A nanobody against a marine protein kinase

The starting design was a nanobody (VHH) that sat with all three CDR loops against a non-specific serine/threonine protein kinase from a marine metagenome. All structures and binding outcomes described here were computed, and none was measured in an experiment. Residues are numbered sequentially along each chain, without an antibody numbering scheme.

Target: MRSEVRIIEKLISSGVSVPSLYSVNTANSQIIMEFIEGVTLEQALRNKDFKKNLTSTAELLASIHSMGVIHGDPTTSNFMVNEKIHAIDFGLAGISDDDEARASDLRVLLESLDSHHSEIGGRDIFLKAYSEWDNSSPVLDALKVLELRGRYNLMRG

Starting nanobody: QVQLVESGGSLVQPGGSLRLSCAASGRTLGILSMGWFRQAPGKEREFVAAITMVMGRTNYADSAKGRFTLSRDNTKNTVYLQMNSLKPDDTAVYYCAADREVYLGSSASGYAYWGQGTQVTVSS

In silico complex, binder last:
């Protein structure tokens, strides 16, 4: 709760688009935040604009990473889409520039795409867009290691 | 608390070229979109072009496609609009716009920060 508030305040002060905080009550663990109108990315990927929405998601996540923030749970349900794209639910977020931590964010999103939207080839669209960020190469290398590590664990198990 | 300062506006002859610059200063961390709008006297402000600062993706109004090129220098929080083959219809005050969200749309309401403008006049 308190670390999420601090990260949201950092993102707001750094200019990343996140819901505004209206109130925080630590005594009963309540946070009241701005409501973002729109649909989830999960819903938006079911229509004809899915390539545009995936490209915008890649830009937003790269922007978050470029500011030293790891989302922690960037599933397709944790992005809201209207005329712009917004990241929500920073409850697992952290401060890090580590390429492996950034790659862990990518893995979460890609698994969400593979599970719910495999028919649109969303993995390749997202990765192509993310690769256009100048600092993406070491993150993508770390992603390959993370995905290979996962396959190794399944084979042992 | 972002200031946008345009420069490069001038008087040119039809067929000429100009390069406009817009430098962002102040709290520039997290500016993710920048663009250009223009307004001729008695007309509404119209979209010219926009660029995303992290990935450099662009969108151009139909009137700008093929003649204008928008580029950015992230290390200076600056965008450049190279305008070629200028026509009298391009005469306007050109305004720089910026936003902290990823946005390439043509709506002025999508941009939170605005410069004071630079005059471009295309006349023989």
């Amino acid at each position: 709760m308190r670390s999420e508030v601090r990260i949201i305040e950092k993102l707001i002060s750094s200019g990343v688009s996140v819901p505004s905080l209206y109130s925080v009550n630590t005594a009963n663990s309540q946070i009241i935040m701005e409501f973002i109108e729109g649909v989830t990315l999960e819903q938006a990927l079911r229509n004809k604009d899915f390539k545009k929405n995936l490209t915008s998601t890649a830009e937003l996540l790269a922007s978050i990473h470029s500011m030293g923030v790891i989302h922690g749970d960037p599933t397709t349900s944790n992005f809201m889409v209207n005329e712009k794209i917004h990241a929500i639910d920073f409850g697992l977020a952290g401060i890090s520039d580590d390429d492996e931590a950034r790659a862990s964010d990518l893995r979460v999103l890609l698994e969400s795409l593979d599970s719910h939207h495999s028919e649109i080839g969303g993995r390749d669209i997202f990765l192509k867009a993310y690769s256009e960020w100048d600092n993406s190469s070491p993150v993508l290398d770390a992603l390959k290691v993370l995905e290979l590590r996962g396959r190794y664990n399944l084979m042992r198990g | 608390q972002v200031q946008l300062v345009e420069s490069g506006g001038s008087l040119v002859q039809p067929g000429g070229s100009l390069r406009l610059s817009c430098a962002a200063s102040g709290r520039t961390l997290g500016i993710l979109s920048m663009g250009w709008f223009r307004q001729a006297p008695g007309k509404e402000r119209e979209f010219v072009a926009a660029i995303t600062m992290v990935m450099g993706r662009t969108n151009y109004a139909d009137s700008a496609k093929g003649r204008f090129t928008l580029s950015r220098d992230n290390t200076k929080n600056t965008v450049y609009l190279q305008m070629n083959s200028l026509k009298p219809d391009d005469t306007a005050v050109y305004y720089c716009a910026a936003d902290r969200e990823v946005y390439l749309g043509s709506s002025a309401s999508g941009y939170a920060y605005w410069g004071q403008g630079t005059q471009v006049t295309v006349s023989s």

CDR2 lay against the target's helices, with M55 among target A58, E59, A129, Y130 and the loop residue W133, and R57 in a salt bridge with target E59. CDR3 gathered D99, E101, Y103 and the backbone of G110 around target K84, a loop lysine. CDR1 reached target S14 and S63. This design was the first reference, and a variant replaced the reference only by outperforming it.

The mutation G30→N in CDR1 left predicted affinity about level, and the reference stayed. Glycine had formed a main-chain hydrogen bond with target S14, whereas asparagine touched target G15 and bonded to its backbone, apparently an even exchange.

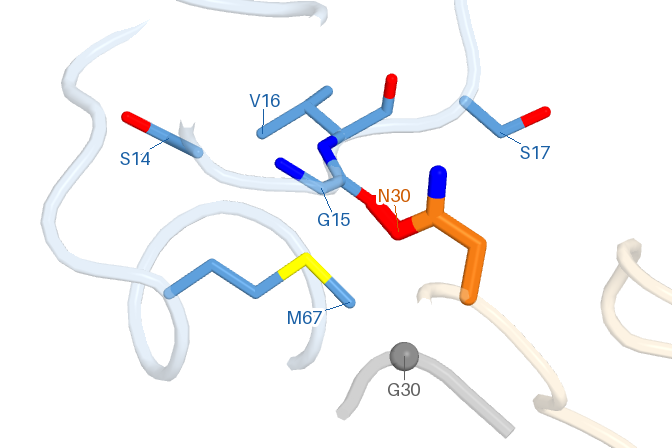
G30→N near target S14 and G15, with the old side chain in gray, the new one in orange and target residues in blue. In every panel, a dashed line is a polar contact in that particular model; some don't hold up in repeat predictions, and the text doesn't count them.

E101→N in CDR3 came out ahead in the prediction and was carried into the new reference. Asparagine kept the hydrogen bond to target S17 and the contact with K84, but gave up glutamate's salt bridge to that lysine. Elsewhere, binder Y103 reached target E83 and the M55 backbone bonded to target E59, although binder R57 lost some packing. With binder D99 already pairing with the lysine, a second acid may have been unnecessary, and a neutral amide generally costs less to remove from water.

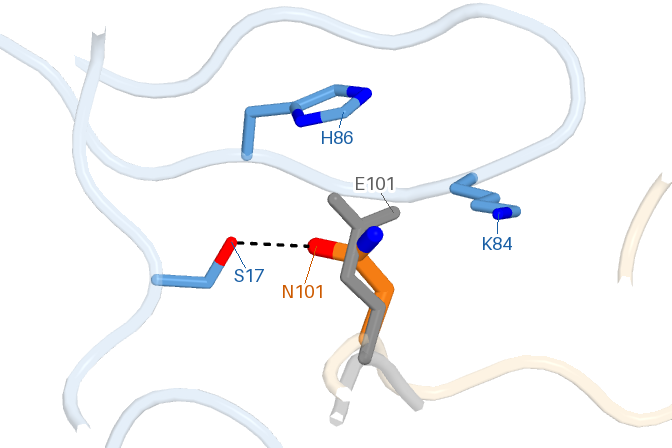
E101→N with target S17, K84 and H86.

Combining M53→K in CDR2 with V102→I in CDR3 decreased predicted affinity. The methionine had only grazed target E59, and lysine found no lasting partner. Isoleucine met target E59 and L60 just as valine had. These contacts did not explain the loss.

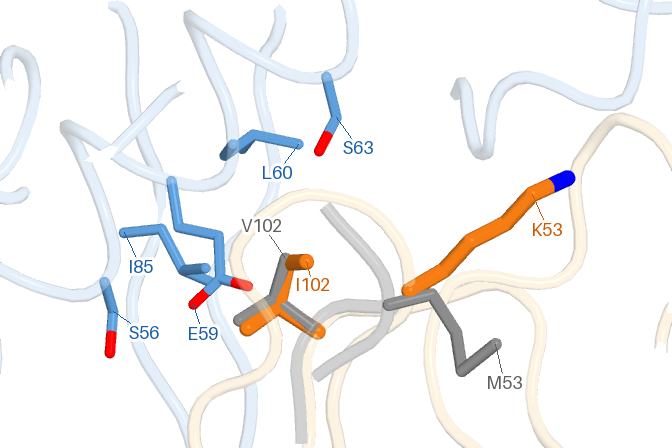
M53→K and V102→I with target E59, L60 and S63.

A variant carrying N101→D and Y103→R fell far behind in the prediction. Aspartate retained asparagine's contacts and added a hydrogen bond to the backbone of target I85. Tyrosine had rested against target E83 and K84; arginine left E83 and bonded to target N53 and S56, but approached the positive charge of target K52. Binder G110 also lost its backbone bond to target K84. Repulsion and the lost bond may have outweighed the additions, though neither mutation was tested alone.

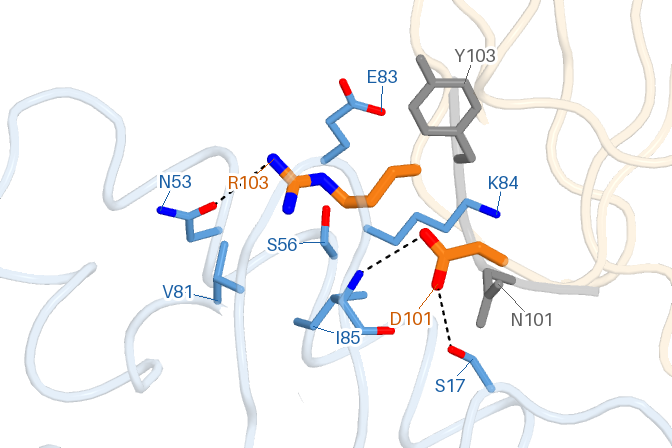
N101→D and Y103→R with target S17, N53, S56, K84 and I85.

With N101→Y, predicted affinity decreased sharply. Asparagine had fitted against target S17 and K84, but the tyrosine variant could not be placed reliably on the target. A bulky ring was perhaps too much for this polar site.

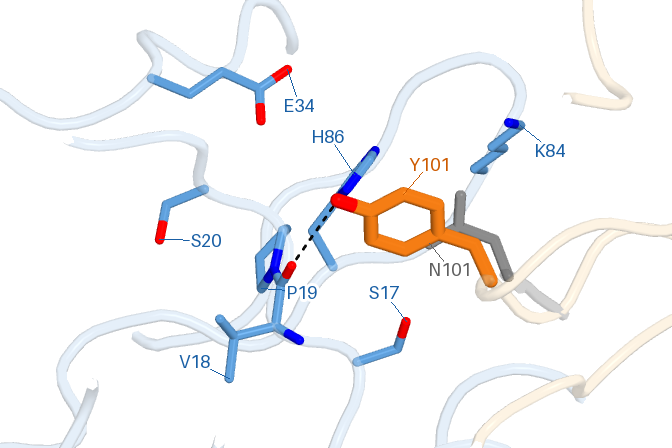
N101→Y with target S17, K84 and H86.

D99→K in CDR3 was expected to hurt binding greatly. It removed the salt bridge to target K84, and no dependable binding arrangement emerged. Replacing an attraction with two neighboring positive charges was the likely cause.

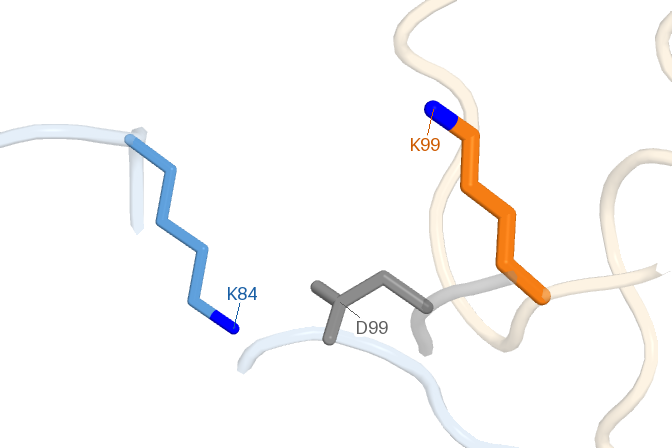
D99→K beside target K84.

In CDR2, M55→Y came out far behind in the prediction. Methionine had nestled among target A58, E59, A129, Y130, E132 and W133, while the variant's position was uncertain. Methyl groups, aromatic rings and the carbon stems of glutamates can form a largely nonpolar pocket, which may have had no room or bonding partner for the tyrosine hydroxyl.

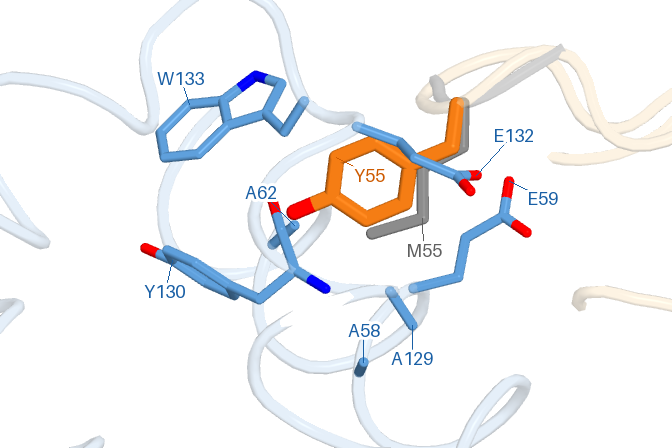
M55→Y laid onto the reference pose, with target A58, A129, Y130 and W133.

Together, M55→Y and D99→K also decreased predicted affinity steeply, leaving no trustworthy model of the complex. The pair altered both the pocket residue and the charge partner of target K84, and each mutation had already been damaging alone.

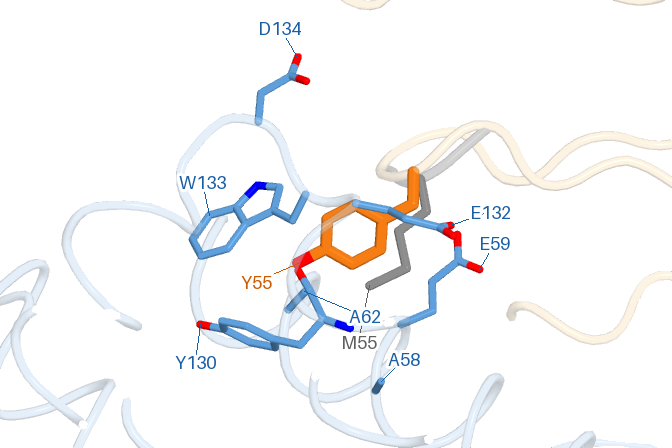
M55→Y in the double variant, laid onto the reference pose near target E59, Y130 and W133.

The CDR3 mutation Y103→D put its variant far behind in the prediction. Aspartate still touched target K84 but lost tyrosine's contact with E83, and the backbone bond from binder G110 to the lysine disappeared. That bond had also vanished in the variant with arginine here, suggesting that the ring helped hold CDR3 around K84 in a way that an opposite charge could not.

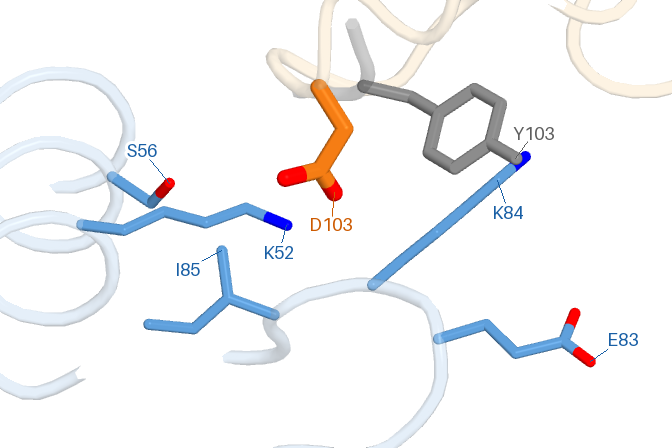
Y103→D with target E83, K84 and I85.

When N101→R was paired with V102→S, predicted affinity decreased greatly. The original side chains had contacted target S17 and K84, and E59 and L60, respectively; the new ones could not be located with confidence. A positive charge near the lysine or the loss of valine's nonpolar surface could each have contributed.

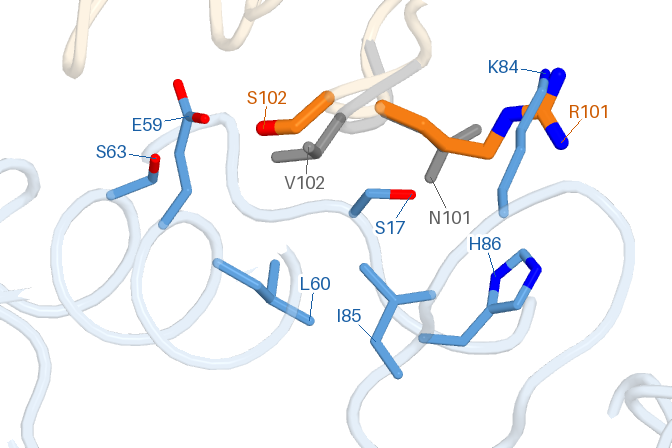
N101→R and V102→S laid onto the reference pose, with target S17, E59, L60 and K84.

R57→S in CDR2 was expected to hurt binding severely. Arginine had lain against target T55 and paired with E59, and without it the nanobody found no well-defined position. Serine is short and neutral, so it probably could replace neither the reach nor the charge.

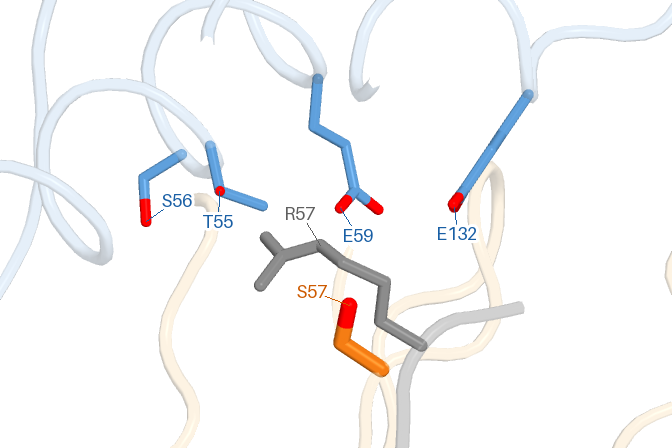
R57→S with target T55, S56 and E59.

The variant with V102→A and Y103→D came out far behind in the prediction, and its binding geometry was unresolved. Alanine offered less surface than valine for target E59 and L60, while aspartate removed the ring beside target E83 and K84. Because Y103→D alone had caused a large loss, the effect of the alanine remained unknown.

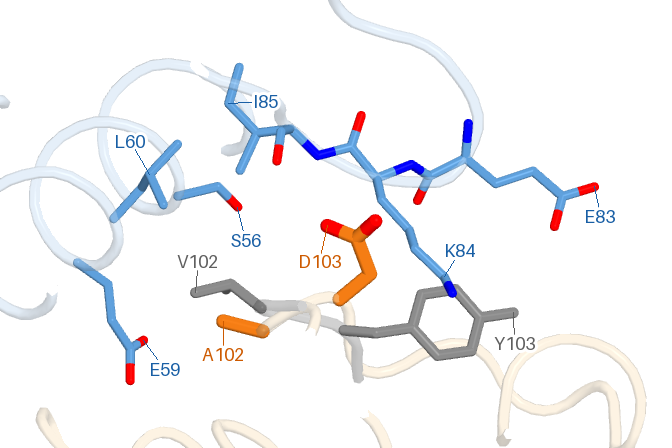
V102→A and Y103→D laid onto the reference pose, with target E59, L60, E83 and K84.

M55→K decreased predicted affinity by a wide margin. Methionine had occupied the pocket lined by target A129, Y130 and W133, whereas the lysine variant settled into no clear arrangement. Both side chains are long and flexible, so the likely difficulty was burying a charge, despite the target glutamates nearby.

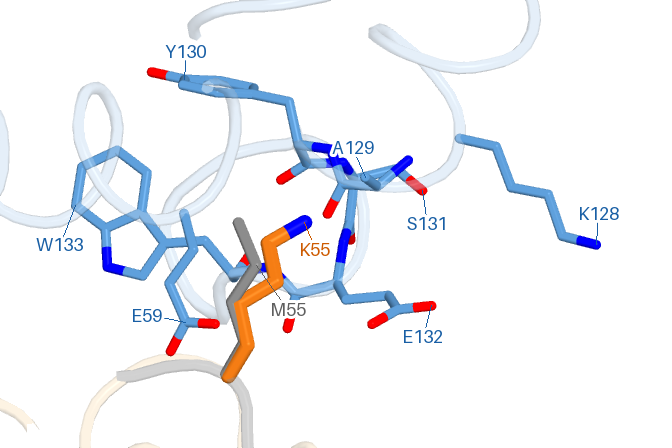
M55→K laid onto the reference pose, with target E59, A129, Y130, E132 and W133.

Combining V54→I and M55→F in CDR2 increased predicted affinity, and both mutations joined N101 in the new reference. Valine had touched target S63 and W133; isoleucine kept W133, left S63 and met E59, adding a backbone hydrogen bond to it. Phenylalanine retained all of methionine's contacts and also reached target A62, while binder R57 gained a hydrogen bond to target S56. A ring without a hydroxyl may have filled the pocket more completely, but the gain could be credited only to the pair.

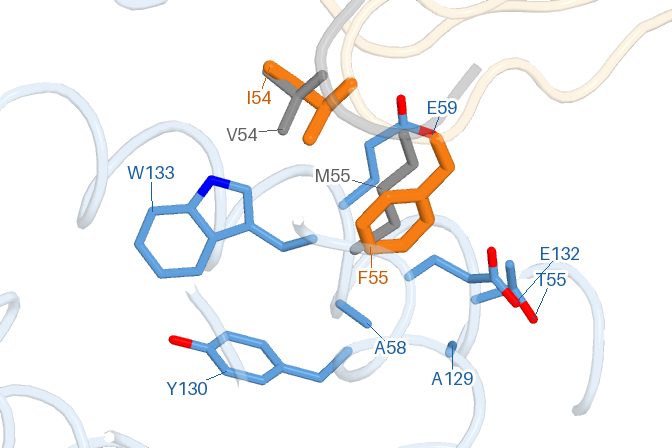
V54→I and M55→F with target A58, E59, A129, Y130 and W133.

In CDR3, R100→S together with Y103→P was expected to hurt binding greatly. Arginine had touched target G15 and tyrosine had met target E83 and K84, but the variant's contacts could not be established. Proline removed the aromatic ring and may have distorted the loop, although its effect could not be separated from that of the serine.

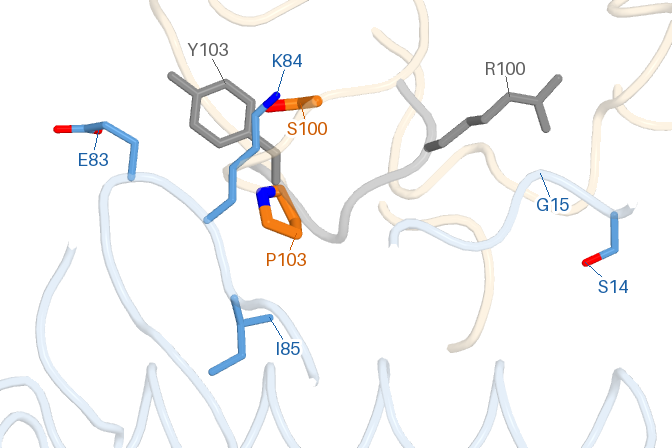
R100→S and Y103→P laid onto the reference pose, with target G15, E83 and K84.

F55→V came out behind in the prediction. Valine kept the backbone bond to target E59 and picked up T55, but no longer reached target A58, A62, Y130 or W133. Binder I54 also lost its backbone bond to target E59, and binder V102 its contact with target L60. New contacts elsewhere, including a hydrogen bond from binder R100 to the backbone of target S14, apparently did not make up for an underfilled pocket.

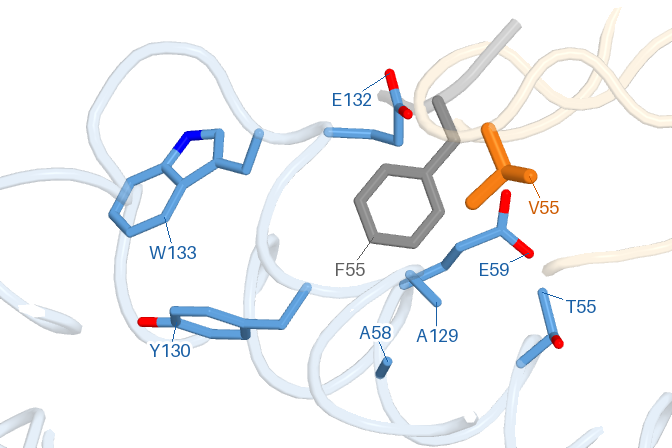
F55→V with target T55, E59, A129, Y130 and W133.

With F55→L, predicted affinity decreased sharply. Leucine stayed against target E59, A129, E132 and W133 but missed A58, A62 and Y130. Binder V102 again left target L60, while binder L29 reached target M67. A branched side chain may have fitted the pocket less well than a flat ring or a flexible methionine, though the contacts did not explain why leucine cost more than valine.

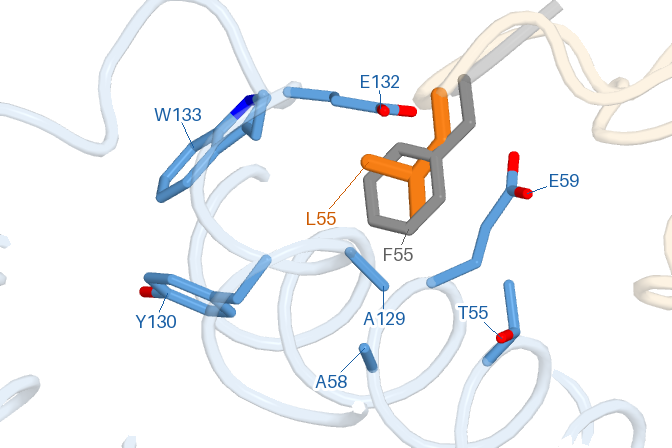
F55→L with target A58, E59, A129, Y130 and W133.

The best design overall carried V54→I, M55→F and E101→N. It came out far ahead of the starting nanobody in the prediction, and its interface was modelled with moderate confidence.

Final nanobody: QVQLVESGGSLVQPGGSLRLSCAASGRTLGILSMGWFRQAPGKEREFVAAITMIFGRTNYADSAKGRFTLSRDNTKNTVYLQMNSLKPDDTAVYYCAADRNVYLGSSASGYAYWGQGTQVTVSS

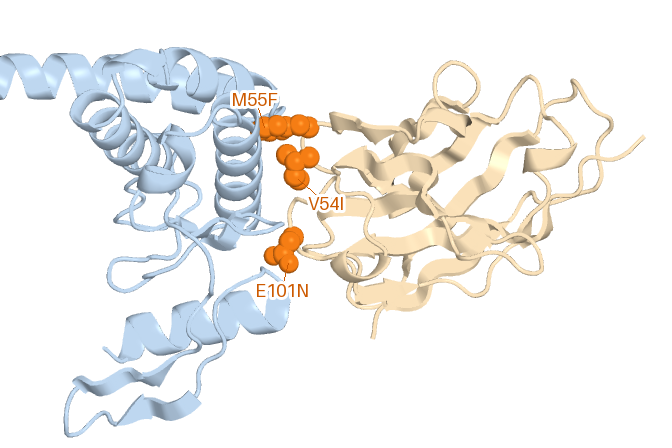
The final complex, with the target in pale blue, the nanobody in pale orange and the side chains that differ from the start as orange spheres.

The predictions favored a binder that held this target in two places. In CDR2, they favored a nonpolar side chain at position 55 that filled the pocket between target A58, A62, Y130 and W133, with phenylalanine beside isoleucine at 54 as the best combination tried. Methionine was also accommodated at 55, whereas tyrosine, lysine, valine and leucine were choices to avoid. Position 57 called for a long, positive arginine to pair with target E59.

In CDR3, the predictions favored surrounding target K84 with an acid at 99, a small neutral amide at 101 that also bonded to target S17, and tyrosine at 103. Valine at 102 remained the preferred partner for target E59 and L60, though it was never changed alone. Variants with a positive charge at 99, a bulky residue at 101, or a charge or proline at 103 all fell far behind, and additional hydrogen bonds were no guarantee of higher predicted affinity.